The target was a DUF4367 domain-containing protein: IEMQLTYQMDGEPLEQLPNGYSDHYVPDGFERDYERGYDNEISFLHAYVDANDKSIFYYVDCSVIQDYGQIETFDNEHTVYERIKVGTADATLGTNNSGGRTGYVLVWEKDGISHTIIGKISREELLRIAESIS

The starting antibody Fv, with its heavy (HC) and light (LC) chains each numbered sequentially, was: VH: EVQLVQSGAEVKKPGESLKISCKGSGYTDDLYFTGWVRQMPGKGLEWMGIILPEYDYTRYSPSFQGQVTISADKSITTAYLQWSSLKASDTAMYYCARERFRIGLDYWGQGTLVTVSS VL: DIVMTQTPLSSPVTLGQPASISCRSSQSLLNRFGKNVLSWLQQRPGQPPRLLIYDASNRFSGVPDRFSGSGAGTDFTLKISRVEAEDVGVYYCMQGVRLPFTFGGGTKVEIK

Folding the sequences together gives this model.
Amino acid sequence: IEMQLTYQMDGEPLEQLPNGYSDHYVPDGFERDYERGYDNEISFLHAYVDANDKSIFYYVDCSVIQDYGQIETFDNEHTVYERIKVGTADATLGTNNSGGRTGYVLVWEKDGISHTIIGKISREELLRIAESIS
Amino acid sequence: EVQLVQSGAEVKKPGESLKISCKGSGYTDDLYFTGWVRQMPGKGLEWMGIILPEYDYTRYSPSFQGQVTISADKSITTAYLQWSSLKASDTAMYYCARERFRIGLDYWGQGTLVTVSS
Amino acid sequence: DIVMTQTPLSSPVTLGQPASISCRSSQSLLNRFGKNVLSWLQQRPGQPPRLLIYDASNRFSGVPDRFSGSGAGTDFTLKISRVEAEDVGVYYCMQGVRLPFTFGGGTKVEIK
């Protein structure tokens, strides 16, 4: 069983991410892992790991939306989904309590950019990271 | 030591389903994606897609989206590649590998030969 | 998709002599942090690929120093300073800058 998300076009497609577009808040105790991920003019995947416990990590994944028919899939067997807001944007928050530590996936679209945050961080920190993306 | 061990060779007929596996061990953290790579007989390498097993988060190469299913069972550290209906053109060697993005595919499974013929 | 083009397709080399393999990408492989995200893989006959070089020039753990990588942007080179019998195989470049990740077509190194 999987949860599927699709994107709706609103306005003109972007050709690239805005200059300097990134997450700008990193929770205390997390360090960027520059050896994992990718970063280019249309997308990035940034990885962060807890300095004291390498099993605790999160990813921030942002991409210019170029194929509005593309489907992203996520776990639906162990994850409970709800609709929330990131600023004024509608977002989907998935909560997974099946492991030893609660994990989240947060997905939203804004201004032609898809955003995904996945990780074992608190809900409050997750939202702070999400609201920092500009 | 990181190791990826794949399921054994398969001989199948067109139209049959198949699910092959890739079991990882020796990881020191959970910050990995598992990737799948196809090598058709006598040909080069083709990147098929990746999965983050902890969240079943999957990204496909456009060439393979809709053609295969990538999945995982994190409780046994295993990724899967699956076809609902095999074609003769699916005959190939299939590798799994740990995807580190900037580092690339740093550790590889031994490969699973899939042969599809009447 | 970023197209990766390797030359030559085949490189017969006398044992103990150098070999040089070129990889060209259709777009720059330089990421926003100044790294050229290009790896080199070796596939010996009958074996899975293995990682040799990452970030264009960094040797992966356990790779002999006769292997070296260089280049930037769209033009990259793998060199083997003195080819040994165990270096026979096919070498692939791979970009890790943009999904979908893509490989070069491969260069076969063989002893003549």

All structures, and all verdicts on whether an edit strengthened, weakened or preserved binding, were computed rather than measured.

With HC D30T/LC G96I, the antibody was predicted to bind less strongly. HC Asp30 in CDR-H1 had rested against target Phe57, while LC Gly96 in CDR-L3 had only grazed target Tyr38. The mutant could not be placed reliably on the target, so its contacts offered no explanation and neither edit could be singled out. The starting design remained the parent sequence.

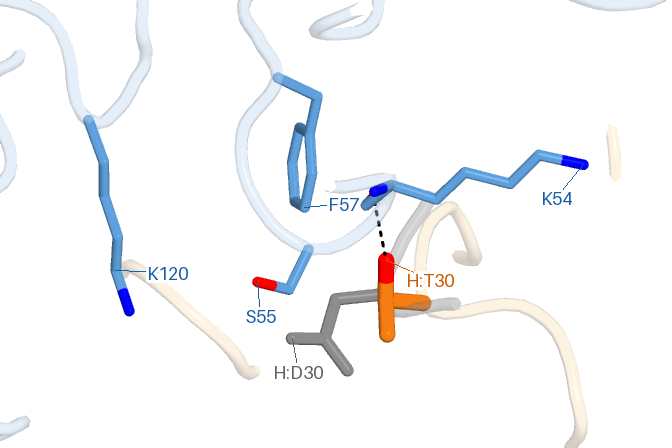
HC D30T is shown with the old side chain in gray, the new one in orange, and target Lys54, Ser55, Phe57 and Lys120 in blue. Here and below, any dashes link polar atoms that lie close in one sampled model; a bond that most other predictions lack is treated as absent in the text.

HC T58R/LC R98M left the modelled hold on the target about as it was. In CDR-H2, HC Arg58 replaced a glancing contact with target Thr73 by a salt bridge to target Glu2. In CDR-L3, LC Met98 gave up the arginine's salt bridge to target Glu41 and lay against target Asn40 and Ile42. The gain and loss may have cancelled, and neither edit was kept.

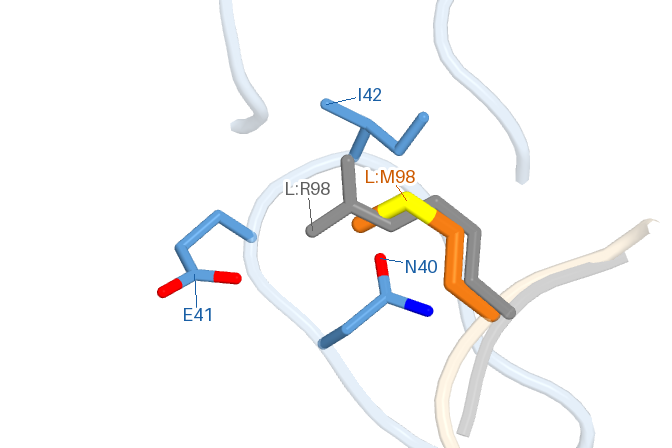
LC R98M is shown beside target Asn40, Glu41 and Ile42.

Predicted affinity after HC Y55R was reduced, and the edit was dropped. This CDR-H2 tyrosine had sat against target Phe57, Ile118 and Gly119 and hydrogen-bonded to the backbone of target Lys120. No dependable arrangement emerged for the mutant, but a flexible, charged side chain was probably a poor substitute for a ring on this largely nonpolar patch.

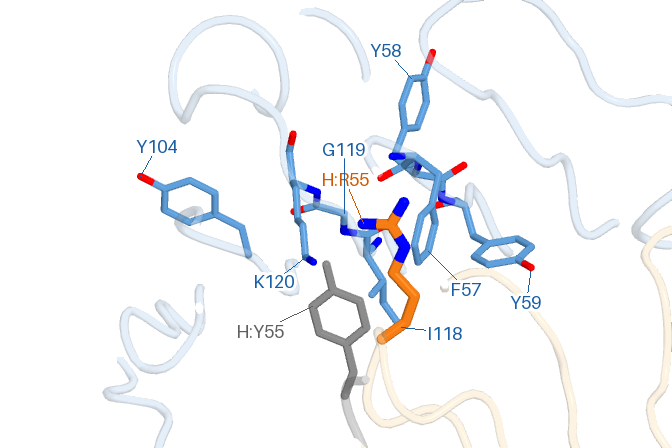
HC Y55R is laid onto the earlier design's pose, near target Phe57, Ile118, Gly119 and Lys120.

The LC F33E mutant was predicted to bind far more strongly and became the parent sequence. In CDR-L1, the phenylalanine had leaned on target Arg32, Tyr34 and Asp39. Glutamate stayed against Tyr34 and Asp39 and formed a salt bridge with that arginine. Pairing with the positive charge apparently outweighed the cost of bringing a carboxylate close to Asp39.

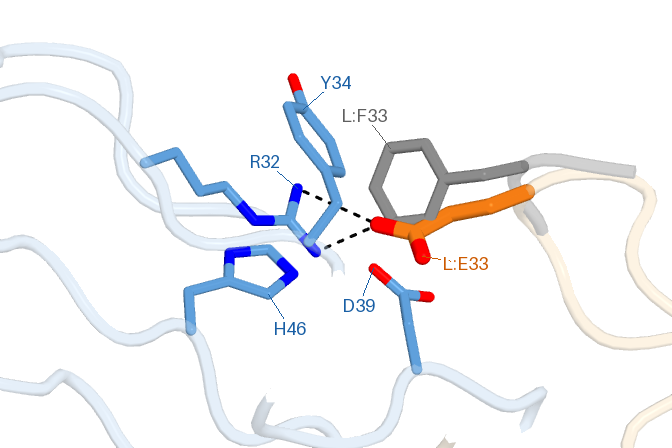
LC F33E is shown among target Arg32, Tyr34, Asp39 and His46.

HC T58Q loosened the computed hold relative to this parent sequence and was discarded. In the parent's model, HC Thr58 now hydrogen-bonded to target Thr73 through both backbone and side chain, whereas glutamine found no stable contact. Contacts from HC Tyr57 and Arg59 to target Glu72, and from HC Gln65 to target Ile71, also disappeared. Threonine's short, hydroxyl-bearing side chain probably helped seat CDR-H2 along this strand. Arginine had been tolerated here earlier, but in a different background and with a salt bridge of its own.

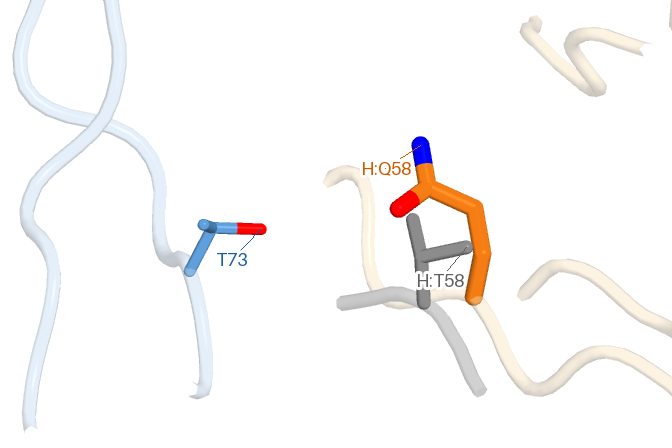
HC T58Q is shown next to target Thr73.

Modelled affinity after HC R102L fell, so the arginine stayed. From CDR-H3, it had hydrogen-bonded to the backbone of target Tyr34 while its own main chain paired with that of target Gly37. Leucine lost these bonds and simply lay against target Glu35, suggesting that nonpolar contact could not replace polar anchoring here.

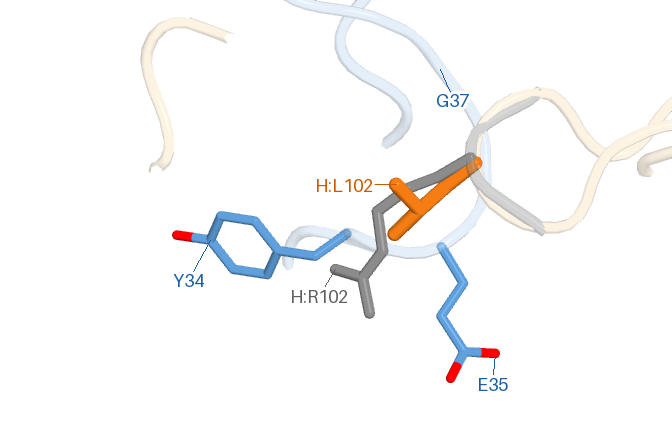
HC R102L is shown with target Tyr34, Glu35 and Gly37.

Carrying HC F33G, the antibody was expected to bind more weakly, and the edit was set aside. The CDR-H1 ring had pressed against target Tyr59, and glycine made no lasting contact in its place. HC Tyr55 also lost touch with target Phe57, and HC Arg100 lost its salt bridge to target Glu35, so the ring may have helped position the neighbouring loops.

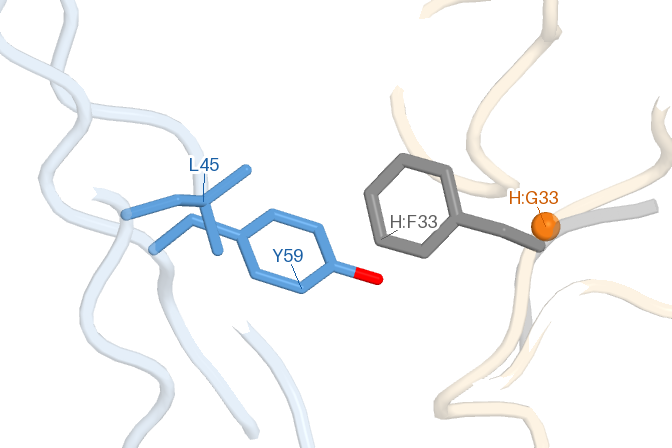
HC F33G is shown beside target Leu45 and Tyr59.

HC L31N tightened the predicted hold and entered the parent sequence. The CDR-H1 leucine had touched target Arg36 and Phe57, with a main-chain hydrogen bond to Arg36. Asparagine no longer packed against Arg36, but kept that bond and the Phe57 contact, and its main chain also bonded to target Tyr59. Nearby, HC Phe33 reached target Leu45. The benefit plausibly came from the loop settling where it could hydrogen-bond to Tyr59.

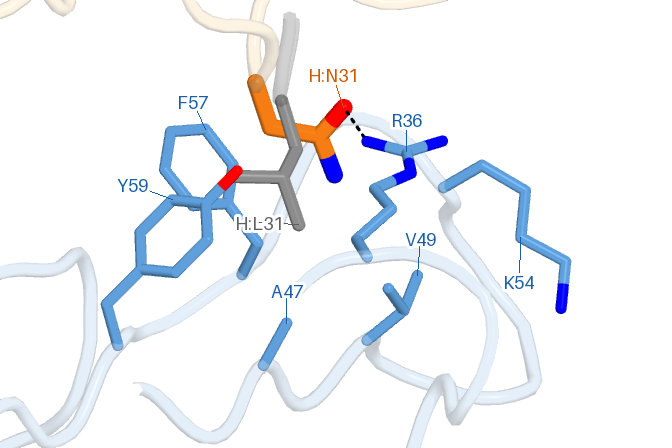
HC L31N is shown near target Arg36, Lys54, Phe57 and Tyr59.

Computed affinity after HC Y55F/D56S improved, and both edits were carried forward. HC Phe55 kept the tyrosine's backbone pairing with target Asp75 and its contacts with target Gly103, Ile118 and Gly119, while adding target Phe57 and Val105. HC Ser56 lost a main-chain bond to target Thr73 but remained against Asp75 without the aspartate's opposing negative charge. Better nonpolar packing and relief of repulsion were both plausible causes, and the paired edits did not separate them.

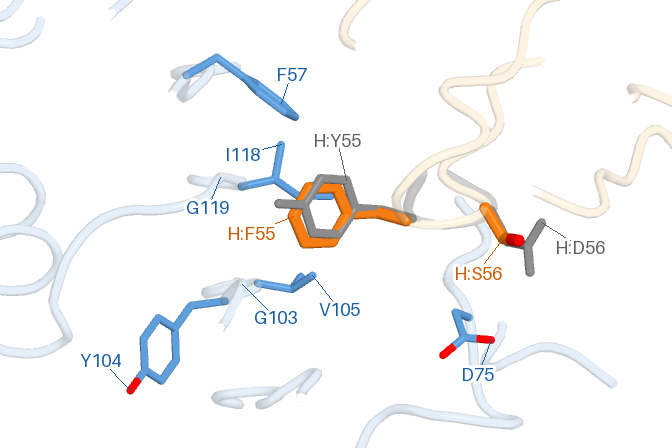
HC Y55F/D56S is shown with target Phe57, Asp75, Gly103, Val105, Ile118 and Gly119.

The HC F55V mutant was predicted to bind less strongly and was not retained. Valine touched only target Ile118, giving up the rest of the ring's contacts and the backbone bond to target Asp75. Taken with the arginine result, this suggested that the site needed the breadth of an aromatic ring as well as nonpolar character.

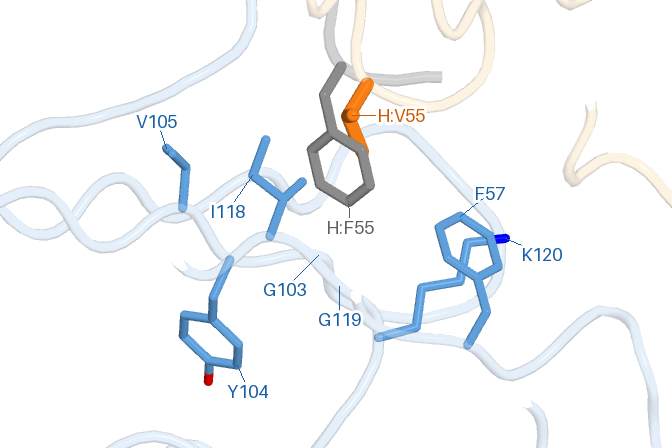
HC F55V is shown among target Phe57, Gly103, Val105, Ile118 and Gly119.

LC E33D left the modelled grip essentially where it had been. Aspartate preserved the salt bridge to target Arg32 and the contact with target Tyr34, and its charge remained near target Asp39, although it no longer packed there. The negative charge seemed to matter more than side-chain length. The parent sequence kept glutamate.

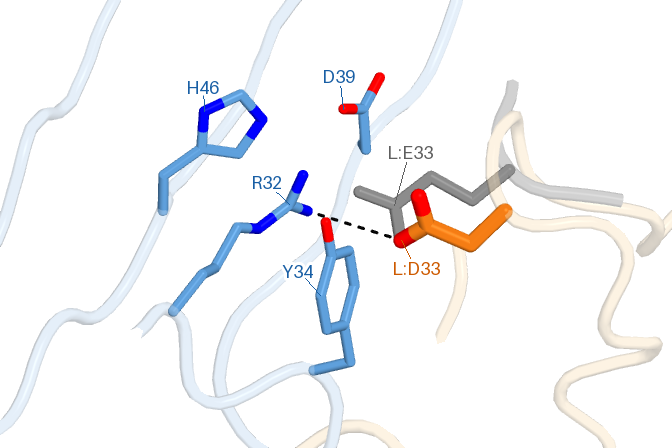
LC E33D is shown beside target Arg32, Tyr34, Asp39 and His46.

Expected affinity after HC I103S/LC V97H was about unchanged, and neither edit was adopted. In CDR-H3, HC Ser103 exchanged the isoleucine's packing against target Glu35 for hydrogen bonds to its backbone and side chain, while HC Arg100 lost its salt bridge to the same residue. In CDR-L3, LC His97 retained the main-chain bond to target Asn40 and also rested against it. The new contacts may merely have compensated for those lost.

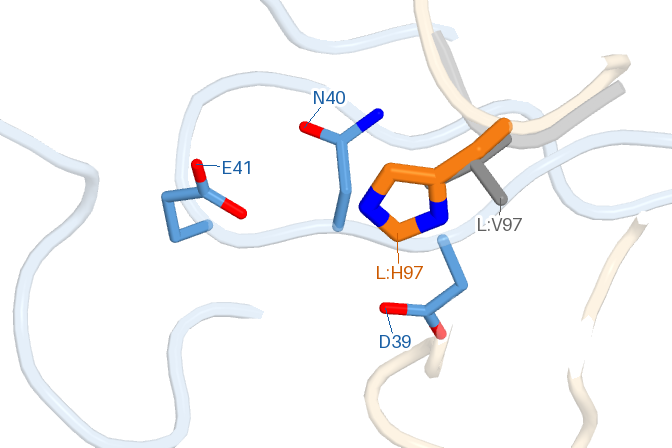
LC V97H is shown with target Asp39, Asn40 and Glu41.

With HC D29F, the antibody was predicted to bind about as strongly, and the parent sequence stood. The CDR-H1 aspartate had formed a salt bridge with target Arg36 and touched target Lys54, whereas phenylalanine had no consistent partner. HC Glu54 also lost its salt bridge to target Lys120, while HC Thr28 and Asn31 picked up target Ser55. These salt bridges appeared dispensable, at least when other contacts shifted too.

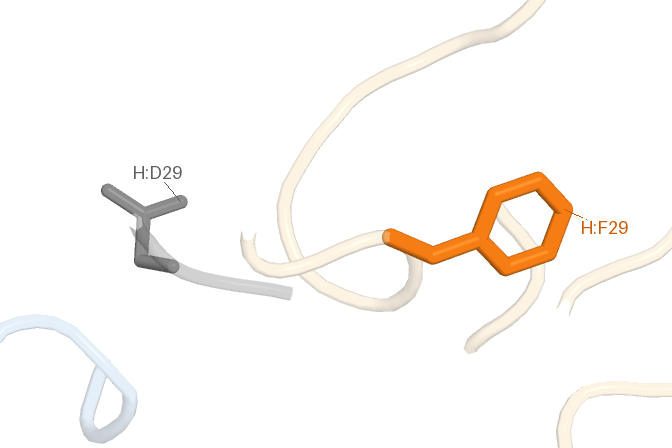
HC D29F is shown with the old binder laid onto the new pose and no target residue close enough to draw.

HC N31Y left the computed hold much the same, so asparagine was retained. Tyrosine gave up the asparagine's bond to the backbone of target Lys54, hydrogen-bonded to target Asp33, and spread across target Arg36, Val49, Phe57 and Tyr59. Losses elsewhere, including the backbone pairing of HC Arg102 with target Gly37, may have offset this broader contact. Like asparagine, and unlike leucine, it had a main-chain bond to Tyr59.

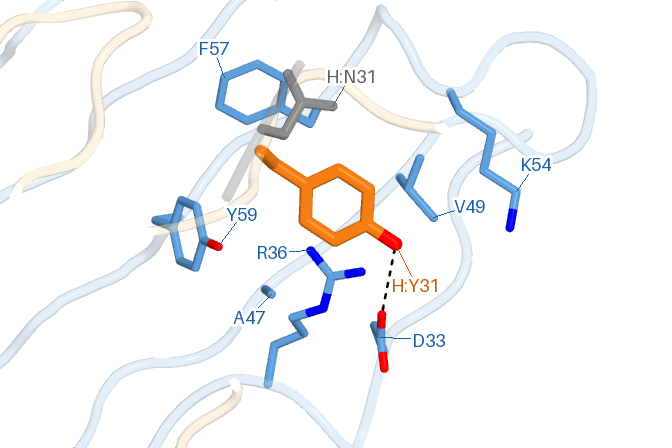
HC N31Y is shown among target Asp33, Arg36, Val49, Lys54, Phe57 and Tyr59.

The best design of the series combined HC L31N/Y55F/D56S with LC F33E, ranked far above the start in predicted binding, and had a confidently modelled interface: VH: EVQLVQSGAEVKKPGESLKISCKGSGYTDDNYFTGWVRQMPGKGLEWMGIILPEFSYTRYSPSFQGQVTISADKSITTAYLQWSSLKASDTAMYYCARERFRIGLDYWGQGTLVTVSS VL: DIVMTQTPLSSPVTLGQPASISCRSSQSLLNREGKNVLSWLQQRPGQPPRLLIYDASNRFSGVPDRFSGSGAGTDFTLKISRVEAEDVGVYYCMQGVRLPFTFGGGTKVEIK

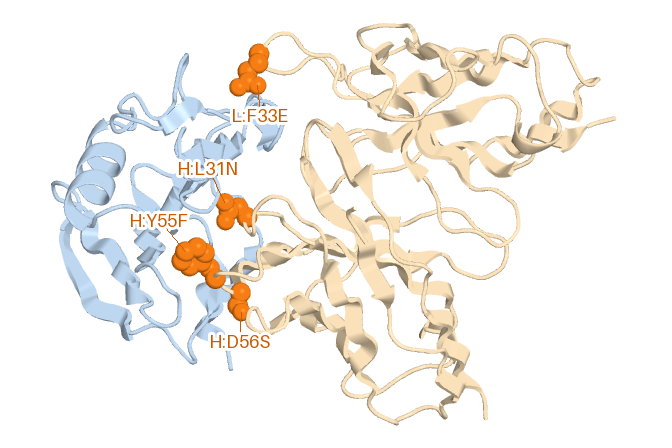
The whole final complex is shown with the target in pale blue, the binder in pale orange and the side chains that differ from the start as orange spheres.

For this target, the predictions most clearly favored an acidic side chain at LC position 33, either glutamate or aspartate, facing target Arg32. They also favored aromatic rings at HC position 33, against target Tyr59, and at HC position 55, on the patch around target Phe57, Val105 and Ile118. The best arrangement there paired HC Phe55 with a neutral Ser56 beside target Asp75. At HC position 31, asparagine or tyrosine was preferred to leucine, while HC Thr58 and Arg102 supplied hydrogen bonds to the target's strands at Thr73 and Gly37.

HC positions 29 and 103 and LC positions 97 and 98 tolerated the replacements tried, although all but the first were changed only in pairs. The predictions argued against removing the ring at HC position 33, putting a small or positive side chain at HC position 55, or giving up the hydrogen bonds at HC positions 58 and 102. They also disfavored HC D30T/LC G96I as a pair, and a larger contact patch did not by itself improve modelled binding.